# An antibody Fv against a Paenibacillus helix-turn-helix regulator

The target was a helix-turn-helix transcriptional regulator from Paenibacillus, or possibly one domain of it: MYVVGECRLRALLKDRKLSQAELGRRTGISRSQIGHWINDRKRVGVMGLDKARTIAEVLGLDSPYEIYEWDEIVPDKAASE

The starting antibody Fv had these chains: VH: QVQLQESGPGLVKPSETLSLTCTVSGFSFSDYSKHWVRQAPGKGLEWLGVIDGEGDADYNTPFTSRLTISVDTSKNQFSLKLSSVTAADTAVYYCARSDMLPFDHWGQGTLVTVSS VL: EIVLTQSPDFQSVTPKEKVTITCRASQSVRSNLHWYQQKPDQSPKLLIKHASELESGIPSRFSGSGSGTDFTLTINSLEAEDAATYYCQQSQSYPLTFGQGTKLEIK

Predicted complex (target, then binder):
Amino acid sequence: MYVVGECRLRALLKDRKLSQAELGRRTGISRSQIGHWINDRKRVGVMGLDKARTIAEVLGLDSPYEIYEWDEIVPDKAASE
Amino acid sequence: QVQLQESGPGLVKPSETLSLTCTVSGFSFSDYSKHWVRQAPGKGLEWLGVIDGEGDADYNTPFTSRLTISVDTSKNQFSLKLSSVTAADTAVYYCARSDMLPFDHWGQGTLVTVSS
Amino acid sequence: EIVLTQSPDFQSVTPKEKVTITCRASQSVRSNLHWYQQKPDQSPKLLIKHASELESGIPSRFSGSGSGTDFTLTINSLEAEDAATYYCQQSQSYPLTFGQGTKLEIK
């Protein structure tokens, strides 16, 4: 099972020399919501797929999966009949 | 009203440092990326580099060893220093603002001549 | 680095005619291509952003189209004031690059 780790938007914007305000204006997503995904991950959780796809398109990413780190949790293999 | 204005010396001697300042108004300085672009006489446009409101810069490959772009947010200014100039650096220098990377506002441009 | 090649380099055109300028990218820039007009002794002016979005205040005779590697700037019914040099610019990846320019002259 895959679980979503930390948000990578801060690094993605920094690498592109873009501000959160620019991203907000282009996507129609509020600057404060973008800031919450970046700074308050534990409280606000993971962005919806519609937002992730929109951001990936605007930033020119190959996949929305680039917006987050990912971890894998391997289920217990033990099973009995 | 968004405004950008270049300032600095119009004449620079070879091997010296070209230094320009762009003063901006009419927008939140930290909310946009700022760029330098130049144009040699009779030639096309050449992107030099970008800086964000936090002072993080990126430069076009030929300029990485000679170019520094810096920002002074308290004065709404960003600056260009190009070291070891030659006649090939003679150009009109523009500062510009981008909003998701098209350059929507430009300064008037300032001609810098590199000559003995 | 992404090279942008414009065509033609020069075009002499009659007023009221339709003008088409092309920009070809060496690799996909998606829709991250922008068009500028530059008149003699003036700063460039943004015309079209993100391939096809008309910038505010630009006359509707200007339009842009394309995605990926092939882009077109169209001027419907050319006006004398449109005599200028036109540049495409990509913002898909750093370094940002411009096409070599297309100069339009009025007959």

Numbering is sequential along each chain rather than by an antibody scheme, and antibody residues are marked VH or VL. All structures, and every gain or loss of binding, were predicted by computation and not checked by experiment.

The site was a mostly helical, strongly basic surface. Target Lys14, Arg16, Lys17, Arg25 and Arg26 accompanied the nonpolar Leu18 and Val58 and the acidic Glu22. VH covered much of the stretch from target Lys14 to Arg26, while VL reached target Arg16, Arg26 and the loop at Gly60. Each mutant was made from, and compared with, the best design so far, called the incumbent.

## The contacts with the target's arginines

The first mutant combined VL glutamate 53 to threonine with VL glutamine 92 to arginine. Predicted binding was much weaker. VL Glu53 had formed a salt bridge with target Arg26, and VL Gln92 had only grazed target Gly60. The mutant could not be placed reliably, but removing an acid and adding a base plausibly suited this positive surface poorly.

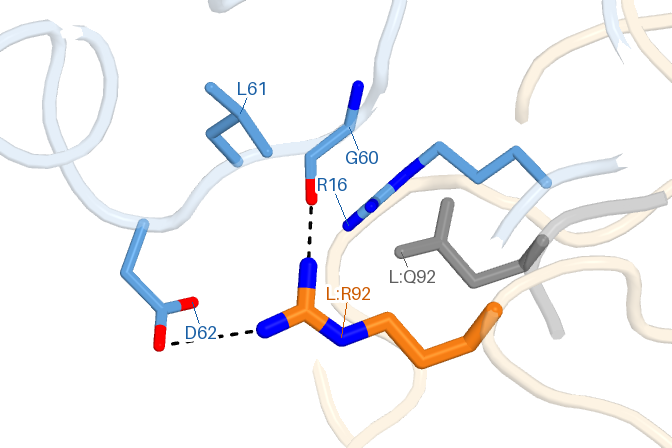
VL glutamine 92 to arginine is shown with the old side chain in gray, the new one in orange, and target Arg16, Gly60, Leu61 and Asp62 in blue. Each close-up shows one of several predicted models, with close polar atoms joined by dashes; some don't hold up in repeat predictions, and the text doesn't count them.

VL histidine 50 to glutamine was computed to be strongly unfavorable. The histidine, in CDR-L2, had rested against target Arg26, and no dependable complex emerged without it. A flat ring may support an arginine side chain better than a flexible amide does.

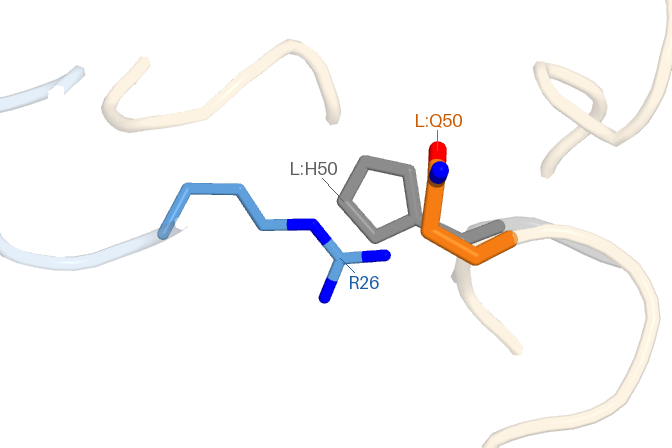
VL glutamine 50 replaces histidine beside target Arg26, overlaid on the incumbent's pose.

VH aspartate 31 to valine, together with VL tyrosine 94 to glutamine, was predicted to diminish binding greatly. VH Asp31 in CDR-H1 had paired with target Arg31, touched target Ala21 and hydrogen-bonded through its backbone to target Ser19 and Arg25. VL Tyr94 in CDR-L3 had lain against target Arg16 and hydrogen-bonded to its backbone. The new arrangement was uncertain, and the lost charge, the lost ring or both could have been responsible.

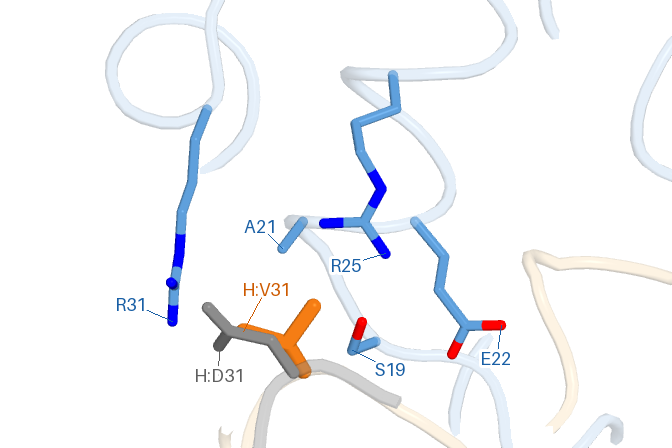
VH aspartate 31 to valine is overlaid on the incumbent's pose near target Ser19, Ala21, Arg25 and Arg31.

## CDR-H3 at the center

With VH methionine 100 to leucine, predicted affinity was much lower. The methionine had nestled among target Leu18, Glu22, Arg26 and Val58, with its backbone hydrogen-bonded to that glutamate. Leucine gave no trustworthy binding geometry. It is similarly nonpolar but shorter and branched, which suggested that shape mattered here.

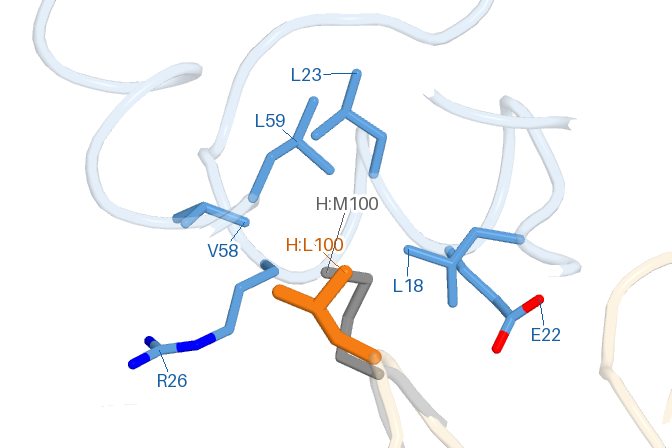
VH methionine 100 to leucine is shown among target Leu18, Glu22, Arg26 and Val58.

Pairing VH serine 98 to histidine with VL glutamine 92 to leucine was computed to be highly unfavorable. The original residues had merely brushed target Glu22 and Gly60, respectively, and the mutant's position was unresolved. Such marginal contacts did not explain so large a loss.

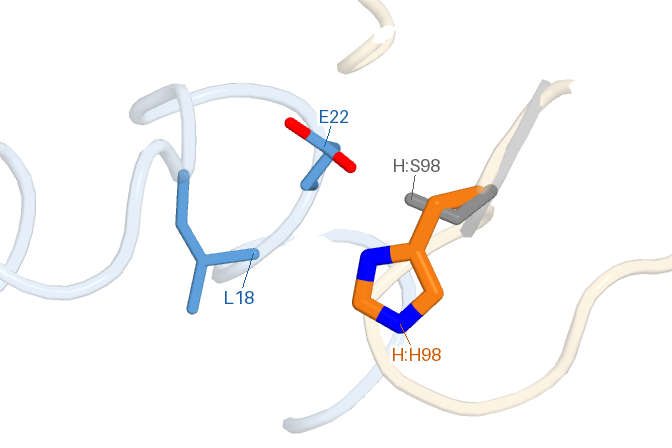
VH serine 98 to histidine appears with target Leu18 and Glu22.

## The loops around target Lys17 and Gly60

VH alanine 57 to glutamate and VL arginine 30 to valine together made predicted binding far weaker. VH Ala57 had scarcely reached target Lys17, whereas VL Arg30 had leaned on target Gly60. A short valine might have failed to reach that loop, although no reliable structure supported this and neither substitution was tried alone.

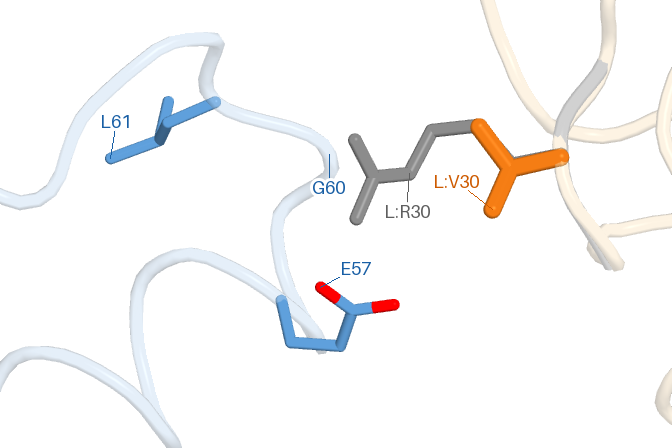
VL arginine 30 to valine is overlaid on the incumbent's pose beside target Glu57, Gly60 and Leu61.

For VH aspartate 31 to glutamine with VH serine 33 to aspartate, predicted affinity was sharply lower. VH Ser33 had hydrogen-bonded to target Glu22 and to the backbone of target Lys17. No convincing complex was found. The pair may have pushed a carboxylate against target Glu22 while also depriving target Arg31 of its acidic partner.

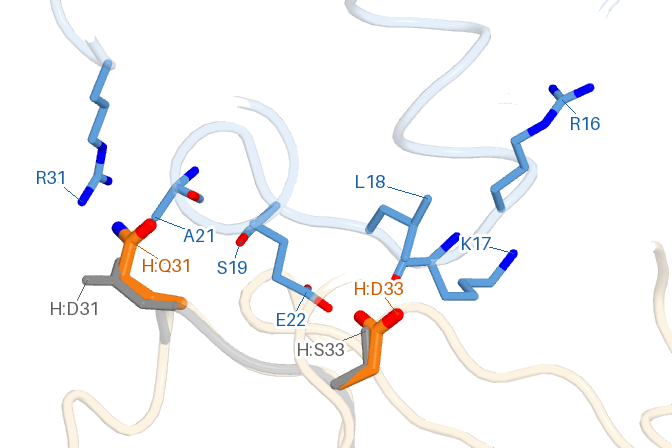
VH aspartate 31 to glutamine and VH serine 33 to aspartate are overlaid on the incumbent's pose near target Lys17, Ser19, Glu22 and Arg31.

## CDR-H3 behind the contact surface

VH proline 102 to alanine was predicted to boost binding greatly, and this mutant became the incumbent. Neither residue made a persistent contact with the target. In CDR-H2, however, VH Asp52 gained a salt bridge to target Lys14, and VH Asp56 settled against the same lysine. Proline restricts the backbone, so its removal may have let the loops seat differently.

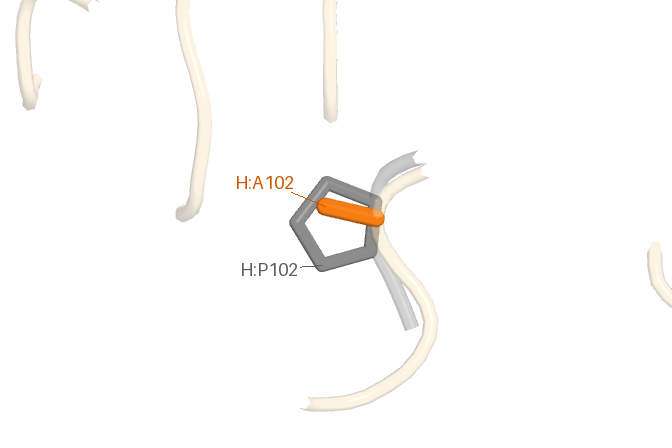
VH proline 102 to alanine is shown with no target residue near enough to draw.

## The rim of the interface

VH aspartate 58 to isoleucine, combined with VL glutamate 53 to threonine, was computed to be strongly unfavorable. The isoleucine lay against target Lys17, which the aspartate had hardly touched, but the threonine lost the salt bridge to target Arg26 and found no other partner. Both mutants carrying VL Thr53 had now fared badly. This pointed to the value of the bridge, though each had a second substitution.

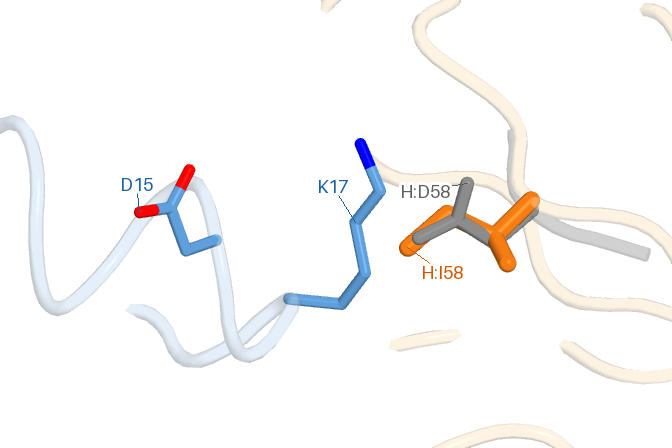
VH aspartate 58 to isoleucine is drawn beside target Asp15 and Lys17.

With VH tyrosine 32 to leucine and VL serine 31 to lysine, predicted affinity was higher, and both were carried forward in the new incumbent. The tyrosine had rested on target Arg25, whereas the leucine met target Glu22. Neighboring VH Asp31 moved its salt bridge from target Arg31 to Arg25 and gained a hydrogen bond to target Ser19. It gave up its contact with target Ala21 and its backbone bond to target Arg25.

VL Gln92 also closed against target Gly60, while VL position 31 held no lasting contact before or after. The smaller leucine may have allowed CDR-H1 to rearrange, but its contribution could not be separated from the lysine's.

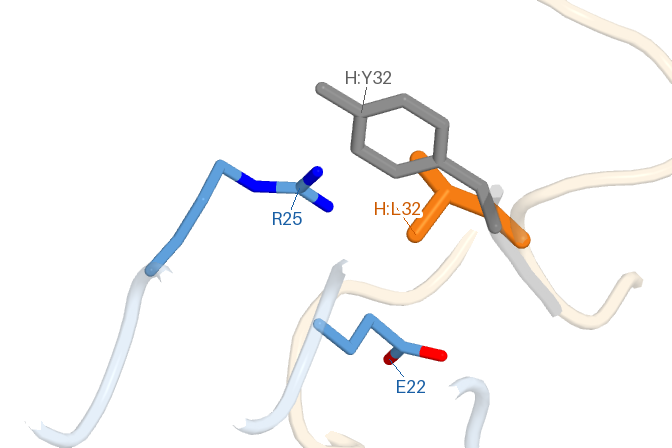
VH tyrosine 32 to leucine is shown with target Glu22 and Arg25.

## The contacts along target Arg16 to Leu18

VH serine 33 to threonine plus VL tyrosine 94 to aspartate gave much weaker predicted binding. In the incumbent, the serine had hydrogen-bonded to the backbone of target Lys17, and the tyrosine to that of target Arg16. The mutant had no well-defined placement. Threonine retained a hydroxyl but added a methyl group, while aspartate removed an aromatic ring, and either change could have disturbed these bonds.

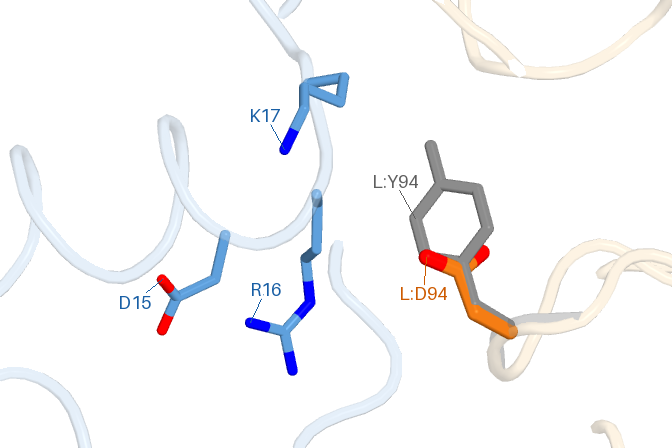
VL tyrosine 94 to aspartate is overlaid on the incumbent's pose near target Asp15, Arg16 and Lys17.

VH methionine 100 to tryptophan was predicted to diminish binding. The tryptophan kept the methionine's contacts, reached target Leu13, Leu23, Val58 and Leu59, and hydrogen-bonded to the backbone of that valine. Elsewhere, VH Asp31 lost a hydrogen bond to target Ser19 and switched from target Arg25 back to Arg31. VL Arg30 left the backbone of target Leu61 to engage target Glu57. The bulky ring may have enlarged the central contact at the expense of the surrounding polar ones.

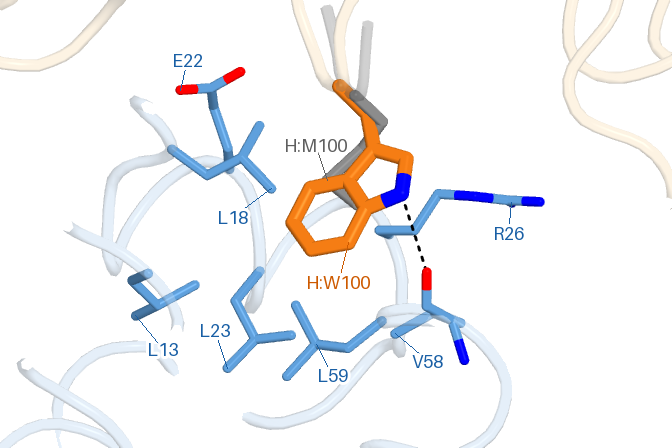
VH methionine 100 to tryptophan is shown among target Leu13, Leu18, Leu23, Val58 and Leu59.

VH serine 33 to glutamine was computed to be highly unfavorable. No reliable complex was obtained. Glutamine can form hydrogen bonds, but it was probably too long for the space where serine had met the backbone of target Lys17.

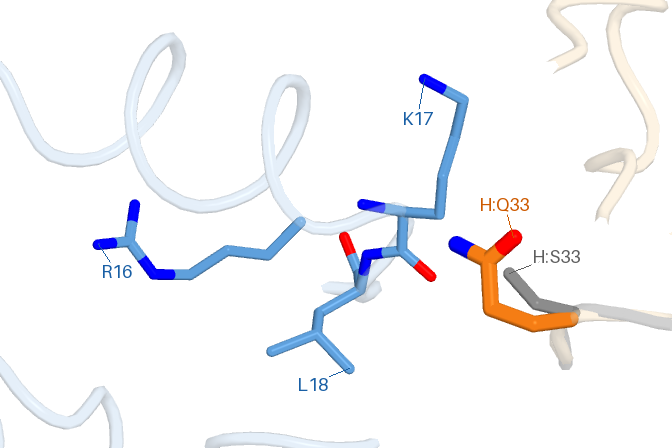
VH serine 33 to glutamine is overlaid on the incumbent's pose with target Arg16, Lys17 and Leu18.

When VL tyrosine 94 to aspartate was made alone, predicted affinity was far lower. An acid near target Arg16 might have seemed complementary, yet no clear binding mode emerged. Aspartate presumably lacked both the ring that had lain along the arginine and the reach to bond with its backbone.

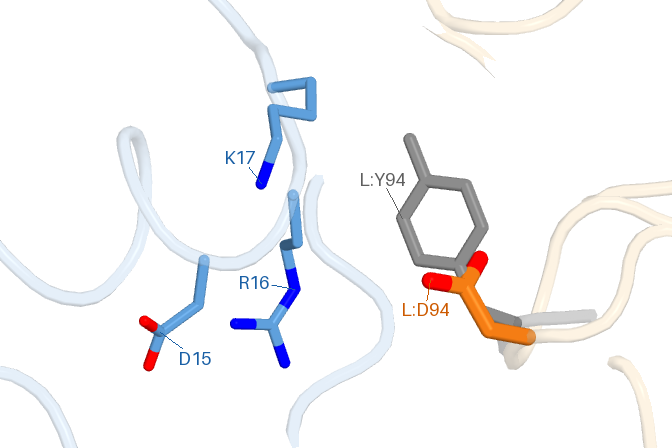
VL aspartate 94 replaces tyrosine beside target Asp15, Arg16 and Lys17, overlaid on the incumbent's pose.

VH serine 33 to glycine was predicted to diminish binding severely. The mutant could not be positioned with confidence. Glycine could hardly have caused crowding, so the likelier costs were the missing hydroxyl bond to the backbone of target Lys17 and a looser loop.

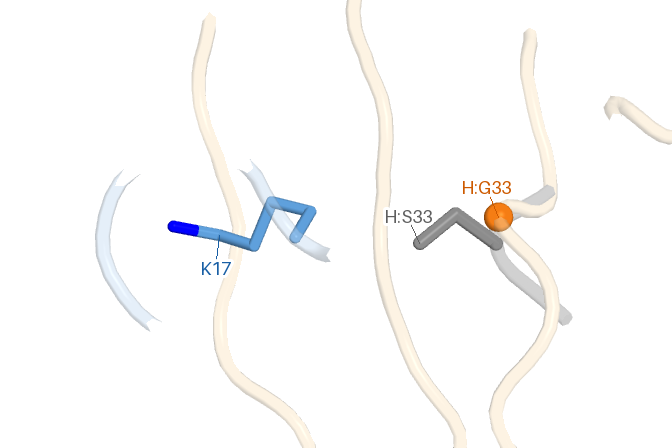
VH serine 33 to glycine is overlaid on the incumbent's pose next to target Lys17.

## The interface as a whole

The best design carried VH proline 102 to alanine, VH tyrosine 32 to leucine and VL serine 31 to lysine, and its predicted binding was much stronger than that of the start. Its sequence was: VH: QVQLQESGPGLVKPSETLSLTCTVSGFSFSDLSKHWVRQAPGKGLEWLGVIDGEGDADYNTPFTSRLTISVDTSKNQFSLKLSSVTAADTAVYYCARSDMLAFDHWGQGTLVTVSS VL: EIVLTQSPDFQSVTPKEKVTITCRASQSVRKNLHWYQQKPDQSPKLLIKHASELESGIPSRFSGSGSGTDFTLTINSLEAEDAATYYCQQSQSYPLTFGQGTKLEIK

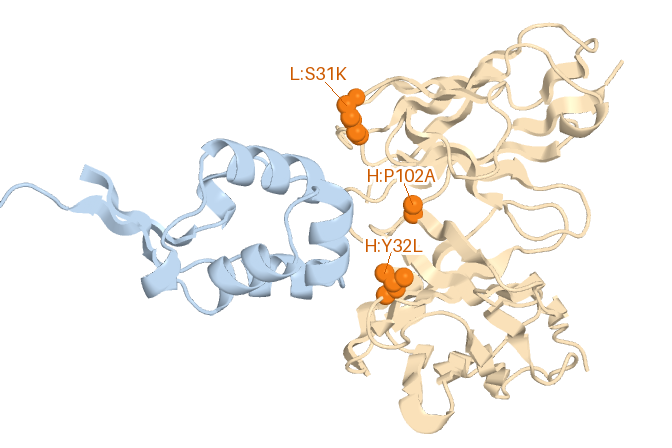
The whole final complex is shown with the target in pale blue, the antibody in pale orange, and side chains that differ from the start as orange spheres.

The predictions favored a flexible, unbranched methionine at VH 100, which joined VH Leu101 on target Leu18. They also favored a small hydroxyl at VH 33 for the backbone of target Lys17, and rings at VL 94 and VL 50 against target Arg16 and Arg26.

Around these positions, the favored design matched charges. VH Asp52, Glu54 and Asp56 met target Lys14, VH Asp58 met target Lys17, and VH Asp31 met target Arg25. VL Glu53 paired with target Arg26, and VL Arg30 with target Asp62. Alanine was preferred to proline at VH 102 despite making no steady contact, while VH Leu32 and VL Lys31 were supported only as a pair.

The predictions argued against branching or extra bulk at VH 100, against lengthening or removing the VH 33 side chain, and against replacing the VL rings with nonaromatic polar groups. Removing acids that faced the basic surface also appeared costly, although this was seen only in double mutants.